# Designing a minibinder against guanylate kinase

The target is a guanylate kinase from the Terrabacteria group: MSRTGNLFVISGPSGAGKGTLVKRVLDRVPDAWVSISATTRAPRAGEVDGVSYFFLSDDQFDDLIAQDGFLEWASVHTARYGTPRASVEERLAAGVQVILEIDVQGAFQVKRYMPECHLVFIAPPSMEELRARLEGRGSETPEAIAERMATAEVELAQKKKYDYTVVNDNLDEATDQLVAYIESLAERE

The starting design is a helical minibinder of 63 residues: QYSDEEVERVYVEFLKYLKEHAKNPEDLADPQEKLKYLDEFFKENGLDDELFLDIYEYYFLND

The two are predicted to dock like this:
């Protein structure tokens, strides 16, 4: 195995550009892979098992819980969602750079189980710039944007508990910074 | 299956509900507390479970 496998847990407020950064990391880091969540909800039209989610029955989900088979999981309304442990651990053992996008609470849950994981926080350059990005999307009402801004303030207060912070001001520079961080940890001597 | 416009319309109504019913301002920013209010809103309005999960994935999980 020529590279060390690492788990990168990525959090940050909506509008910070996490999804775009992760997509660019996948293009530039050939051994990077995004973890696929499991859910008990039924697939929607166009969704593919093992691609969109692992679609599990309630019994299958219960079996995984009983086997300690999730890094984190939660009930949400009539459904459950979780991060399957086995798929992550297999890839870490194979030297893969595993990317897990989750919220701050899920990230701390993973860190308790895997202290060697790397918590990465994606921050906007300012609250004013975050608002401008959300407004520029044009897809949400002012009420929804105001709510996202309030959530972002709470999340930004938590970034000091993270192992690494990327400030996404310039997308190319932020991509270079995140790729360099990942490659420095994947490298063997 | 619900259109993006229908999901957004219901979410905006939920935000009005949340503003009117949240006992503490901090609840408005805490996702766990917001989900509790979303449950209450859905029960009070007899709204469909599938729509709940659409809102969750669009507004709580996605950027």
């Amino acid at each position: 195995m020529s590279r060390t496998g690492n788990l990168f847990v990525i959090s940050g407020p909506s509008g910070a550009g996490k999804g775009t950064l992760v997509k660019r990391v996948l293009d530039r880091v050939p051994d990077a892979w995004v973890s696929i969540s499991a859910t008990t909800r039924a697939p929607r039209a166009g969704e593919v098992d093992g691609v969109s989610y692992f679609f599990l029955s309630d019994d299958q989900f219960d079996d995984l819980i009983a086997q300690d088979g999730f890094l984190e999981w939660a009930s949400v309304h009539t459904a459950r969602y979780g991060t399957p442990r086995a798929s992550v651990e297999e890839r870490l053992a194979a030297g893969v750079q595993v990317i897990l996008e989750i919220d701050v609470q899920g990230a701390f849950q993973v860190k308790r189980y895997m202290p060697e994981c790397h918590l990465v926080f994606i921050a906007p350059p300012s609250m004013e710039e975050l608002r401008a990005r959300l407004e520029g999307r044009g897809s949400e009402t002012p009420e929804a944007i105001a709510e996202r801004m309030a959530t972002a303030e709470v999340e930004l207060a938590q970034k000091k508990k993270y192992d690494y912070t990327v400030v996404n001001d310039n997308l190319d520079e932020a991509t270079d910074q995140l790729v360099a961080y990942i490659e420095s940890l994947a490298e063997r001597e | 299956q619900y259109s993006d416009e229908e999901v957004e319309r219901v979410y905006v109504e939920f935000l009005k509900y949340l503003k009117e019913h949240a006992k503490n301002p901090e609840d408005l920013a805490d996702p766990q507390e917001k989900l509790k209010y979303l449950d209450e809103f859905f029960k009070e309005n007899g709204l469909d479970d599938e729509l709940f999960l659409d809102i969750y994935e669009y507004y709580f999980l996605n950027d």

The binder's fourth helix lies against the target's Arg41, Arg44, Tyr53 and the stretch from Val76 to Tyr81. Its first helix meets the target around Thr141 to Glu147. Every structure and outcome here comes from a predictive model, and no binding was measured.

Replaced residues always belong to the binder. Each candidate is compared with the working design, the best so far.

## Lysine in place of Leu28, phenylalanine in place of Tyr56

Leu28 grazes the target's Glu147, and Tyr56 rests on its Val76 and Tyr81. What follows from adding a charge and removing a hydroxyl?

Prediction: The candidate is about level, and the working design stays. Phe56 keeps the same contacts, while Lys28 only brushes the target's Thr151. The ring probably matters more than its hydroxyl.

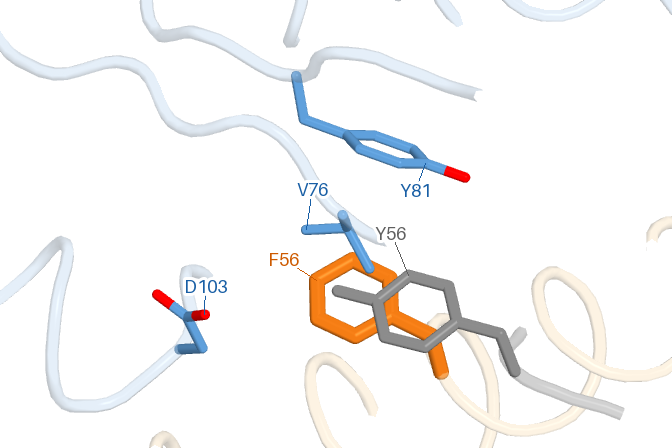
Phenylalanine (new, orange) in place of Tyr56 (old, gray), with the target's Val76, Tyr81 and Asp103 (blue). The close-ups each come from a single predicted structure, whose polar contacts are dashed; a bond that most other predictions lack is treated as absent in the text.

## Aspartate in place of Leu15, alanine in place of Leu61

Leu15 lies against the target's Glu143, Ala144 and Glu147, while Leu61 skims its Tyr53. How do shorter side chains fare?

Prediction: The modelled interface deteriorates. Neither new residue holds a steady contact, and the binder's Lys34 loses its salt bridge to the target's Glu147. Aspartate may be unwelcome beside glutamates.

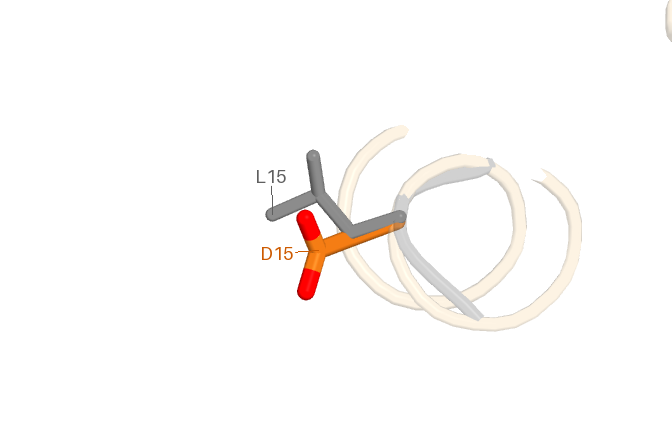
Aspartate in place of Leu15, with the old binder laid onto the new pose and no target residue close enough to draw.

## Asparagine in place of Asp49, glycine in place of Leu53

Asp49 hydrogen-bonds to the target's His77 and touches Thr78. Leu53 sits against the target's Arg41 and Ala79. What happens without that charge and that side chain?

Prediction: A large predicted loss, with no reliable placement of the binder. Glycine removes packing surface and tends to destabilize helices, though asparagine may also contribute.

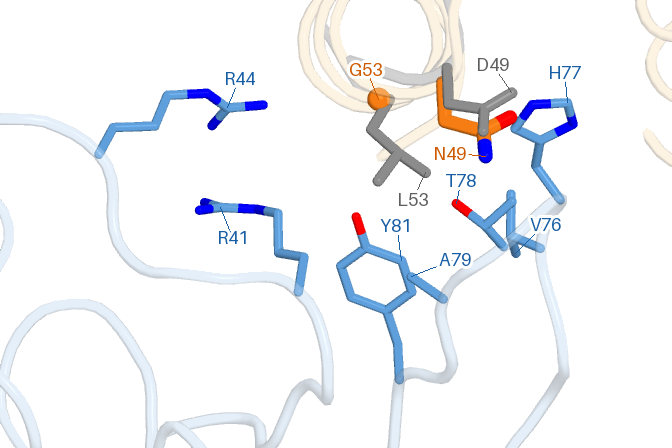
Glycine in place of Leu53 and asparagine in place of Asp49, laid onto the earlier pose near the target's Arg41, His77 and Ala79.

## Glutamate in place of Asp39, glutamine in place of Tyr56

Asp39 hydrogen-bonds to the target's His77, and Tyr56 covers its Val76 and Tyr81. How do a longer acid and a flexible amide compare?

Prediction: The candidate underperforms badly in silico, and its position is uncertain. Losing the ring is the likelier cause, since glutamine offers little flat, nonpolar surface.

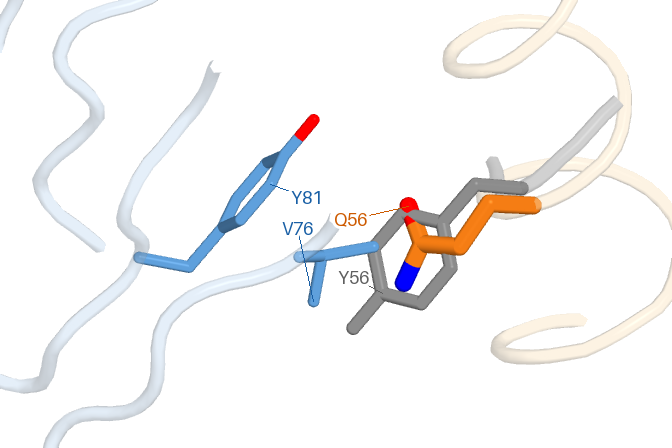
Glutamine in place of Tyr56, with the target's Val76 and Tyr81.

## Alanine in place of Glu8, phenylalanine in place of Leu15, tyrosine in place of Glu57

Glu8 hydrogen-bonds to the target's Thr141 backbone, and Leu15 meets the patch around Ala144. Glu57 forms salt bridges with the target's Arg41 and Arg44 and hydrogen-bonds to Tyr81. What does a less charged, more aromatic surface do?

Prediction: The modelled interface deteriorates sharply, leaving no dependable arrangement. Tyrosine cannot balance the arginines' charge, a plausible cause among these replacements.

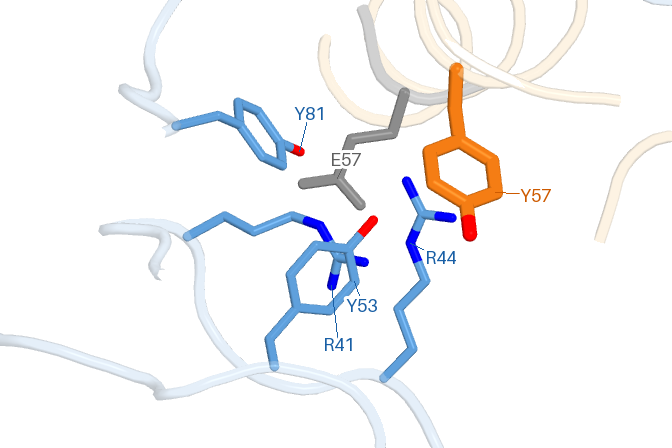
Tyrosine in place of Glu57, with the target's Arg41, Arg44, Tyr53 and Tyr81.

## Isoleucine in place of Tyr56, glutamine in place of Asp63

Tyr56 contacts the target's Val76 and Tyr81, while the terminal Asp63 just reaches its Ser14 and Arg137. Can a branched hydrocarbon and a neutral tail do these jobs?

Prediction: The result is a heavy predicted loss, and the model cannot settle on a complex. Position 56 may need a ring's shape as well as hydrophobicity.

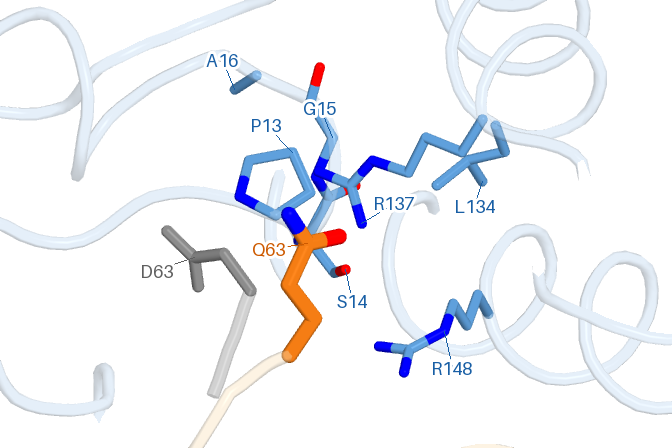
Glutamine in place of Asp63, laid onto the earlier pose near the target's Ser14, Arg137 and Arg148.

## Tyrosine in place of Gln1, glutamine in place of Leu53

Gln1 brushes the target's Arg44 and Ala45, and Leu53 leans on its Arg41 and Ala79. How does the interface take a ring at the tip and an amide at its center?

Prediction: This candidate underperforms in silico. Tyr1 finds no steady partner. Gln53 hydrogen-bonds to the target's Val76 backbone and Tyr81 but leaves Arg41. Those bonds may not repay the cost of burying a polar group.

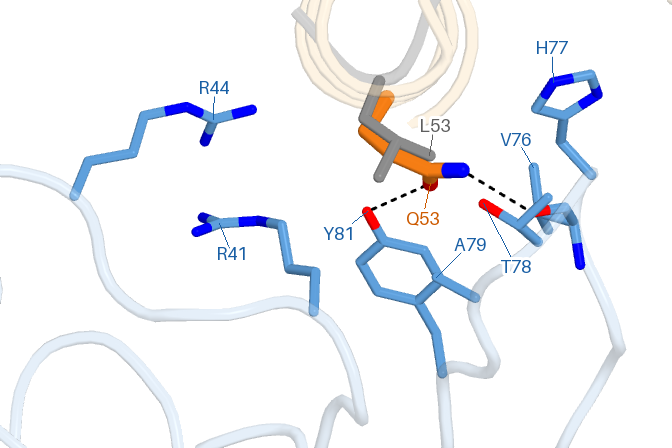
Glutamine in place of Leu53, with the target's Arg41, Val76, Ala79 and Tyr81.

## Tryptophan in place of Asp39, threonine in place of Leu53, arginine in place of Tyr56

The old residues contact the target's His77, its Arg41 and Ala79, and its Val76 and Tyr81, respectively. What comes of changing them together?

Prediction: The predicted loss is large, with no trustworthy docking. Two nonpolar contacts turn polar and a small acid becomes bulky, so any of these could be responsible.

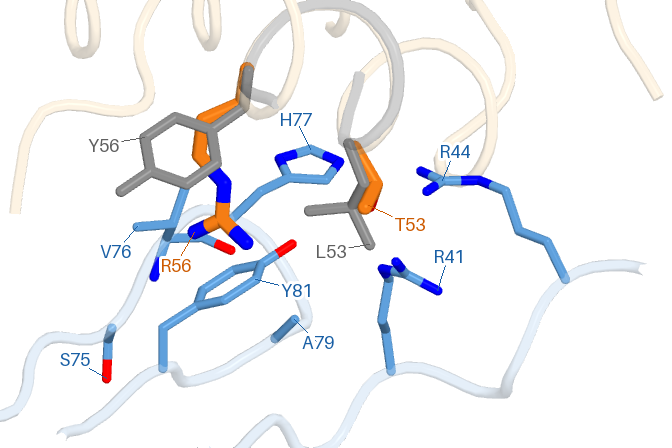
Threonine in place of Leu53 and arginine in place of Tyr56, laid onto the earlier pose near the target's Arg41, Val76 and Tyr81.

## Phenylalanine in place of Tyr11, tyrosine in place of Leu15, isoleucine in place of Leu53

Tyr11 hydrogen-bonds to the target's Glu147 and, like Leu15, touches Ala144. Leu53 meets the target's Arg41 and Ala79. What do these similarly hydrophobic residues do?

Prediction: The candidate underperforms by a wide margin in silico, and its placement is unresolved. The lost hydroxyl, extra bulk at 15 or different branching at 53 could each spoil the fit.

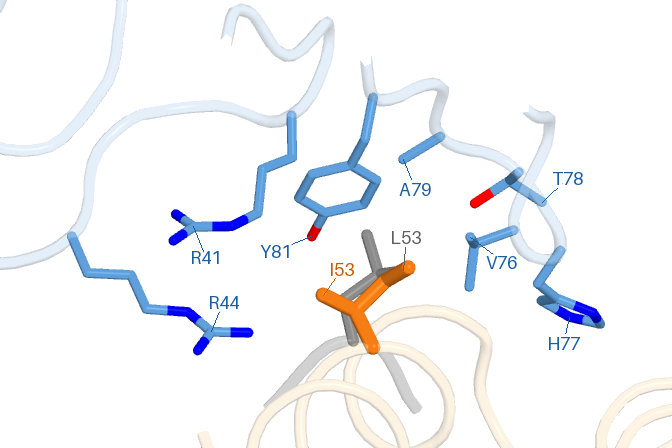
Isoleucine in place of Leu53, with the target's Arg41, Ala79 and Tyr81.

## Glutamate in place of Asp39, serine in place of Asp63

Asp39 hydrogen-bonds to the target's His77, and Asp63 lightly touches its Ser14 and Arg137. What is the effect of lengthening one acid and removing the other?

Prediction: A predicted gain makes this the working design, with both replacements carried forward. Glu39 keeps the hydrogen bond and also lies against His77, perhaps through its longer reach. Ser63 grazes the target's Ser14, Lys18 and Arg148, and the binder's Gln32 now meets the target's Gln105. Neither replacement earns sole credit, but glutamate's earlier poor showing now points more firmly to Gln56.

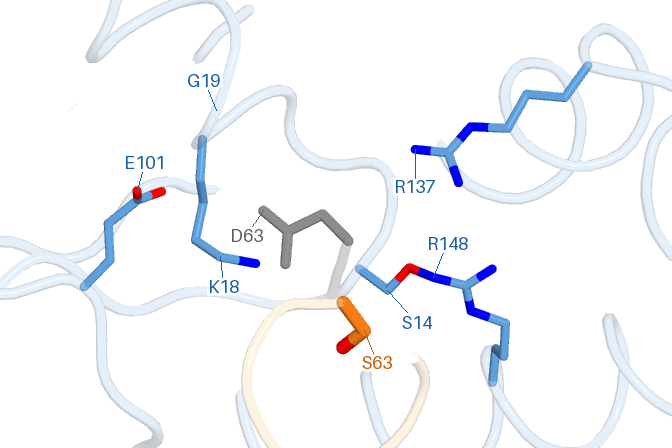
Serine in place of Asp63, with the target's Ser14, Lys18 and Arg148.

## Valine in place of Leu15, isoleucine in place of Leu53, glutamine in place of Glu57

Leu15 touches the target's Ala144 and Glu147, Leu53 its Arg41 and Ala79, and Glu57 bridges its Arg41 and Arg44. How do these close chemical relatives perform?

Prediction: The modelled interface deteriorates greatly, and the binder shifts. Val15 keeps only Glu147, Ile53 moves onto Arg44, and Gln57 offers that arginine a hydrogen bond without the salt bridges. The charge at 57 probably helps anchor the helix.

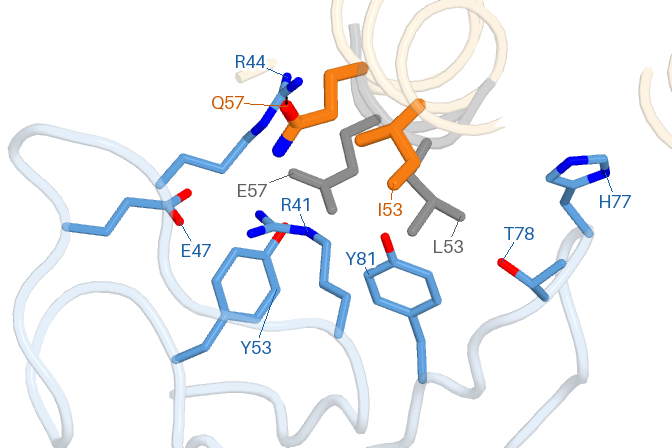
Glutamine in place of Glu57 and isoleucine in place of Leu53, with the target's Arg41, Arg44 and Tyr81.

## Serine in place of Glu8, tryptophan in place of Phe52

Glu8 now rests against the target's Glu140, and Phe52 against its His77. What do a smaller polar residue and a larger ring bring?

Prediction: They bring a predicted loss. Ser8 only skims the target's Thr141, while Trp52 adds contact with Val76. The binder loses its hold on the target's Gln105 and Val154, possibly because the larger ring nudges it aside.

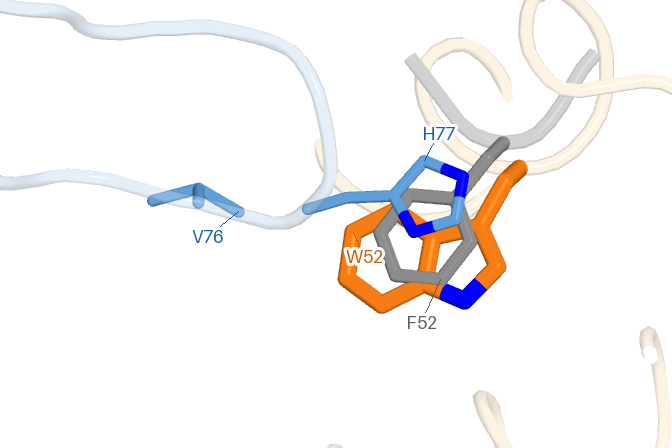
Tryptophan in place of Phe52, with the target's Val76 and His77.

## Tyrosine in place of Glu50, isoleucine in place of Leu53

Glu50 has only a glancing contact with the target's Arg44, while Leu53 sits on its Arg41 and Ala79. How does this pair compare?

Prediction: It underperforms the working design in silico. Tyr50 makes no lasting contact, and Ile53 brushes its neighbors without settling against any. Branching near the backbone probably fits here less well than leucine's shape.

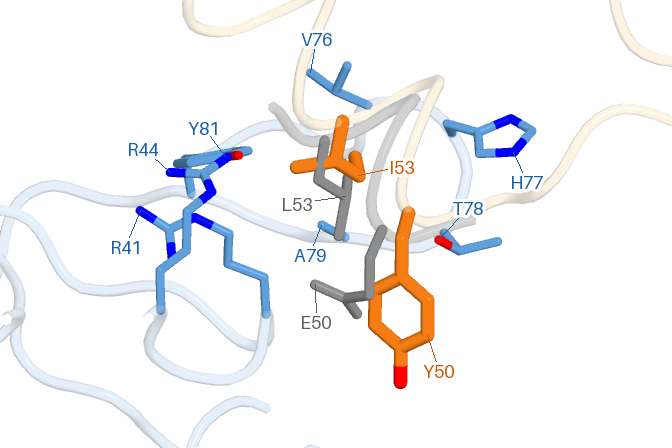
Isoleucine in place of Leu53 and tyrosine in place of Glu50, with the target's Arg41, Arg44 and Ala79.

## Arginine in place of Tyr11, alanine in place of Val12, isoleucine in place of Leu28

In the working design, Tyr11 has no steady partner. Val12 grazes the target's Thr141 and Ala144, and Leu28 its Glu147 and Thr151. What happens when this face gains a positive charge and changes shape?

Prediction: The modelled interface deteriorates. Arg11 forms salt bridges with the target's Glu140 and Glu147 but sits near its Arg148. Ala12 loses contact, and Ile28 meets Glu147. Repulsion from Arg148 may offset the new bridges.

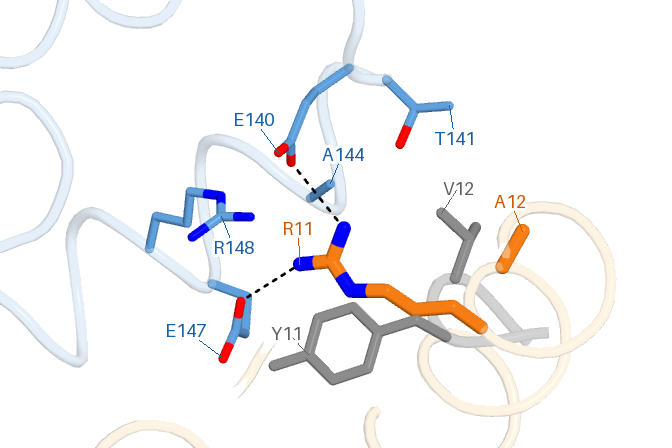
Arginine in place of Tyr11 and alanine in place of Val12, with the target's Glu140, Glu147 and Arg148.

## Arginine in place of Tyr11, asparagine in place of Leu35, isoleucine in place of Leu61

Neither Tyr11 nor Leu35 holds the target steadily, and Leu61 just reaches its Tyr53. What comes of replacing such lightly engaged residues?

Prediction: A large predicted loss follows. Arg11 pairs with the target's Glu140, again near Arg148. Asn35 grazes the target's Val76, and Ile61 meets its Tyr81. These contacts do not explain the size of the loss, though Leu35 may support the binder's own fold.

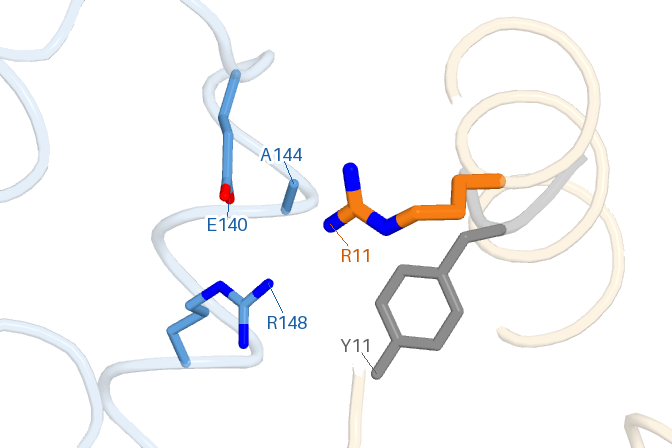
Arginine in place of Tyr11, with the target's Glu140, Ala144 and Arg148.

## Alanine in place of Glu8, serine in place of Gln32, aspartate in place of Ser63

Glu8 contacts the target's Glu140 and Gln32 its Gln105, while Ser63 skims its Ser14, Lys18 and Arg148. How do two shortened side chains and a restored acid balance out?

Prediction: The balance is a predicted loss. Asp63 gains a hydrogen bond to Ser14 and a salt bridge to Arg148, but Ala8 and Ser32 lose touch with the target. Their lost reach may outweigh bonds made by a mobile tail.

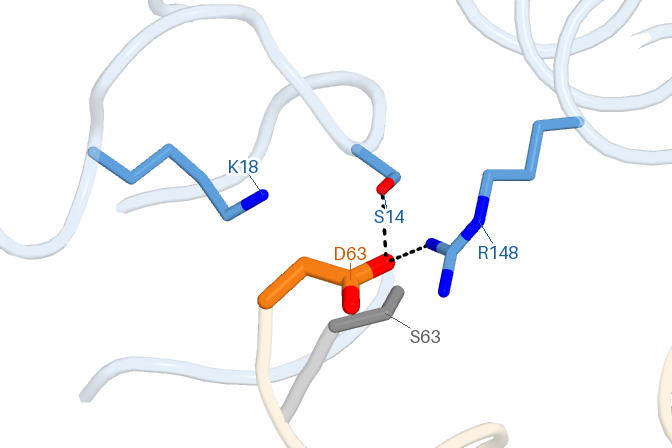
Aspartate in place of Ser63, with the target's Ser14, Lys18 and Arg148.

## Arginine in place of Lys34, aspartate in place of Glu50, isoleucine in place of Leu61

These residues lightly touch the target's Thr151, Arg44 and Tyr53, respectively. What do replacements of the same chemical class achieve?

Prediction: The candidate outperforms the working design in silico, and all its replacements are kept. Arg34 forms a salt bridge with the target's Glu155, Ile61 nestles against its Glu101 and Ile102, and Asp50 still only grazes Arg44. The new contacts plausibly help together, although Ile61 also appeared in a much poorer candidate.

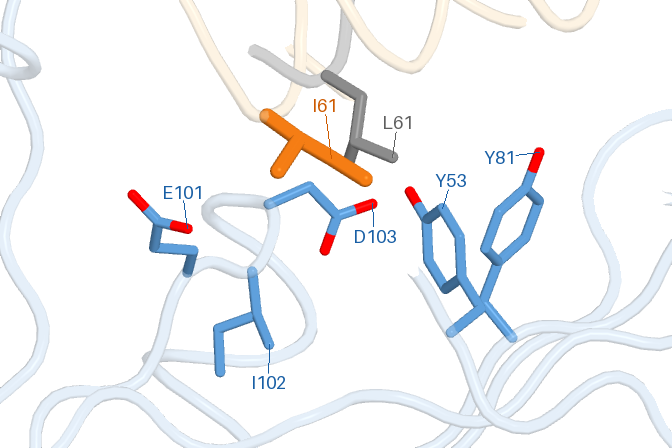
Isoleucine in place of Leu61, with the target's Tyr81, Glu101 and Ile102.

## What this target asks of a binder

That last candidate is the best overall, with a confidently modelled interface and a large predicted gain over the start. It carries Arg34, Glu39, Asp50, Ile61 and Ser63.

Its sequence is: QYSDEEVERVYVEFLKYLKEHAKNPEDLADPQERLKYLEEFFKENGLDDDLFLDIYEYYFINS

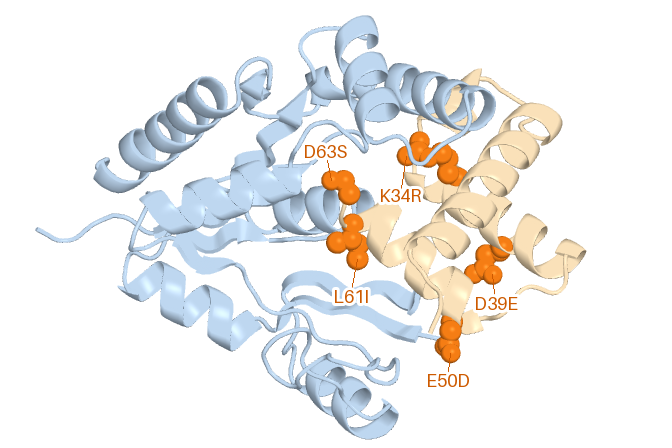
The final complex, with the target pale blue, the binder pale orange and side chains that differ from the start as orange spheres.

The predictions favor keeping the center of the fourth helix: leucine at 53 against the target's Arg41, Val76 and Ala79, an aromatic ring at 56 over its Val76 and Tyr81, and glutamate at 57 for its Arg41 and Arg44. The binder's Glu39, Asp49 and Phe52 surround the target's His77, and its Asp54 also pairs with Arg44.

Around that center, the favored design has leucine at 15 against the target's Glu147 to Thr151, glutamine at 32 for its Gln105, arginine at 34 for its Glu155 and isoleucine at 61 beside its Ile102.

The predictions argue against replacing Leu15 or Leu53, removing the ring at 56 or the charge at 57, shortening Glu8, and placing arginine at 11. Since replacements always came in groups, these preferences remain inferences.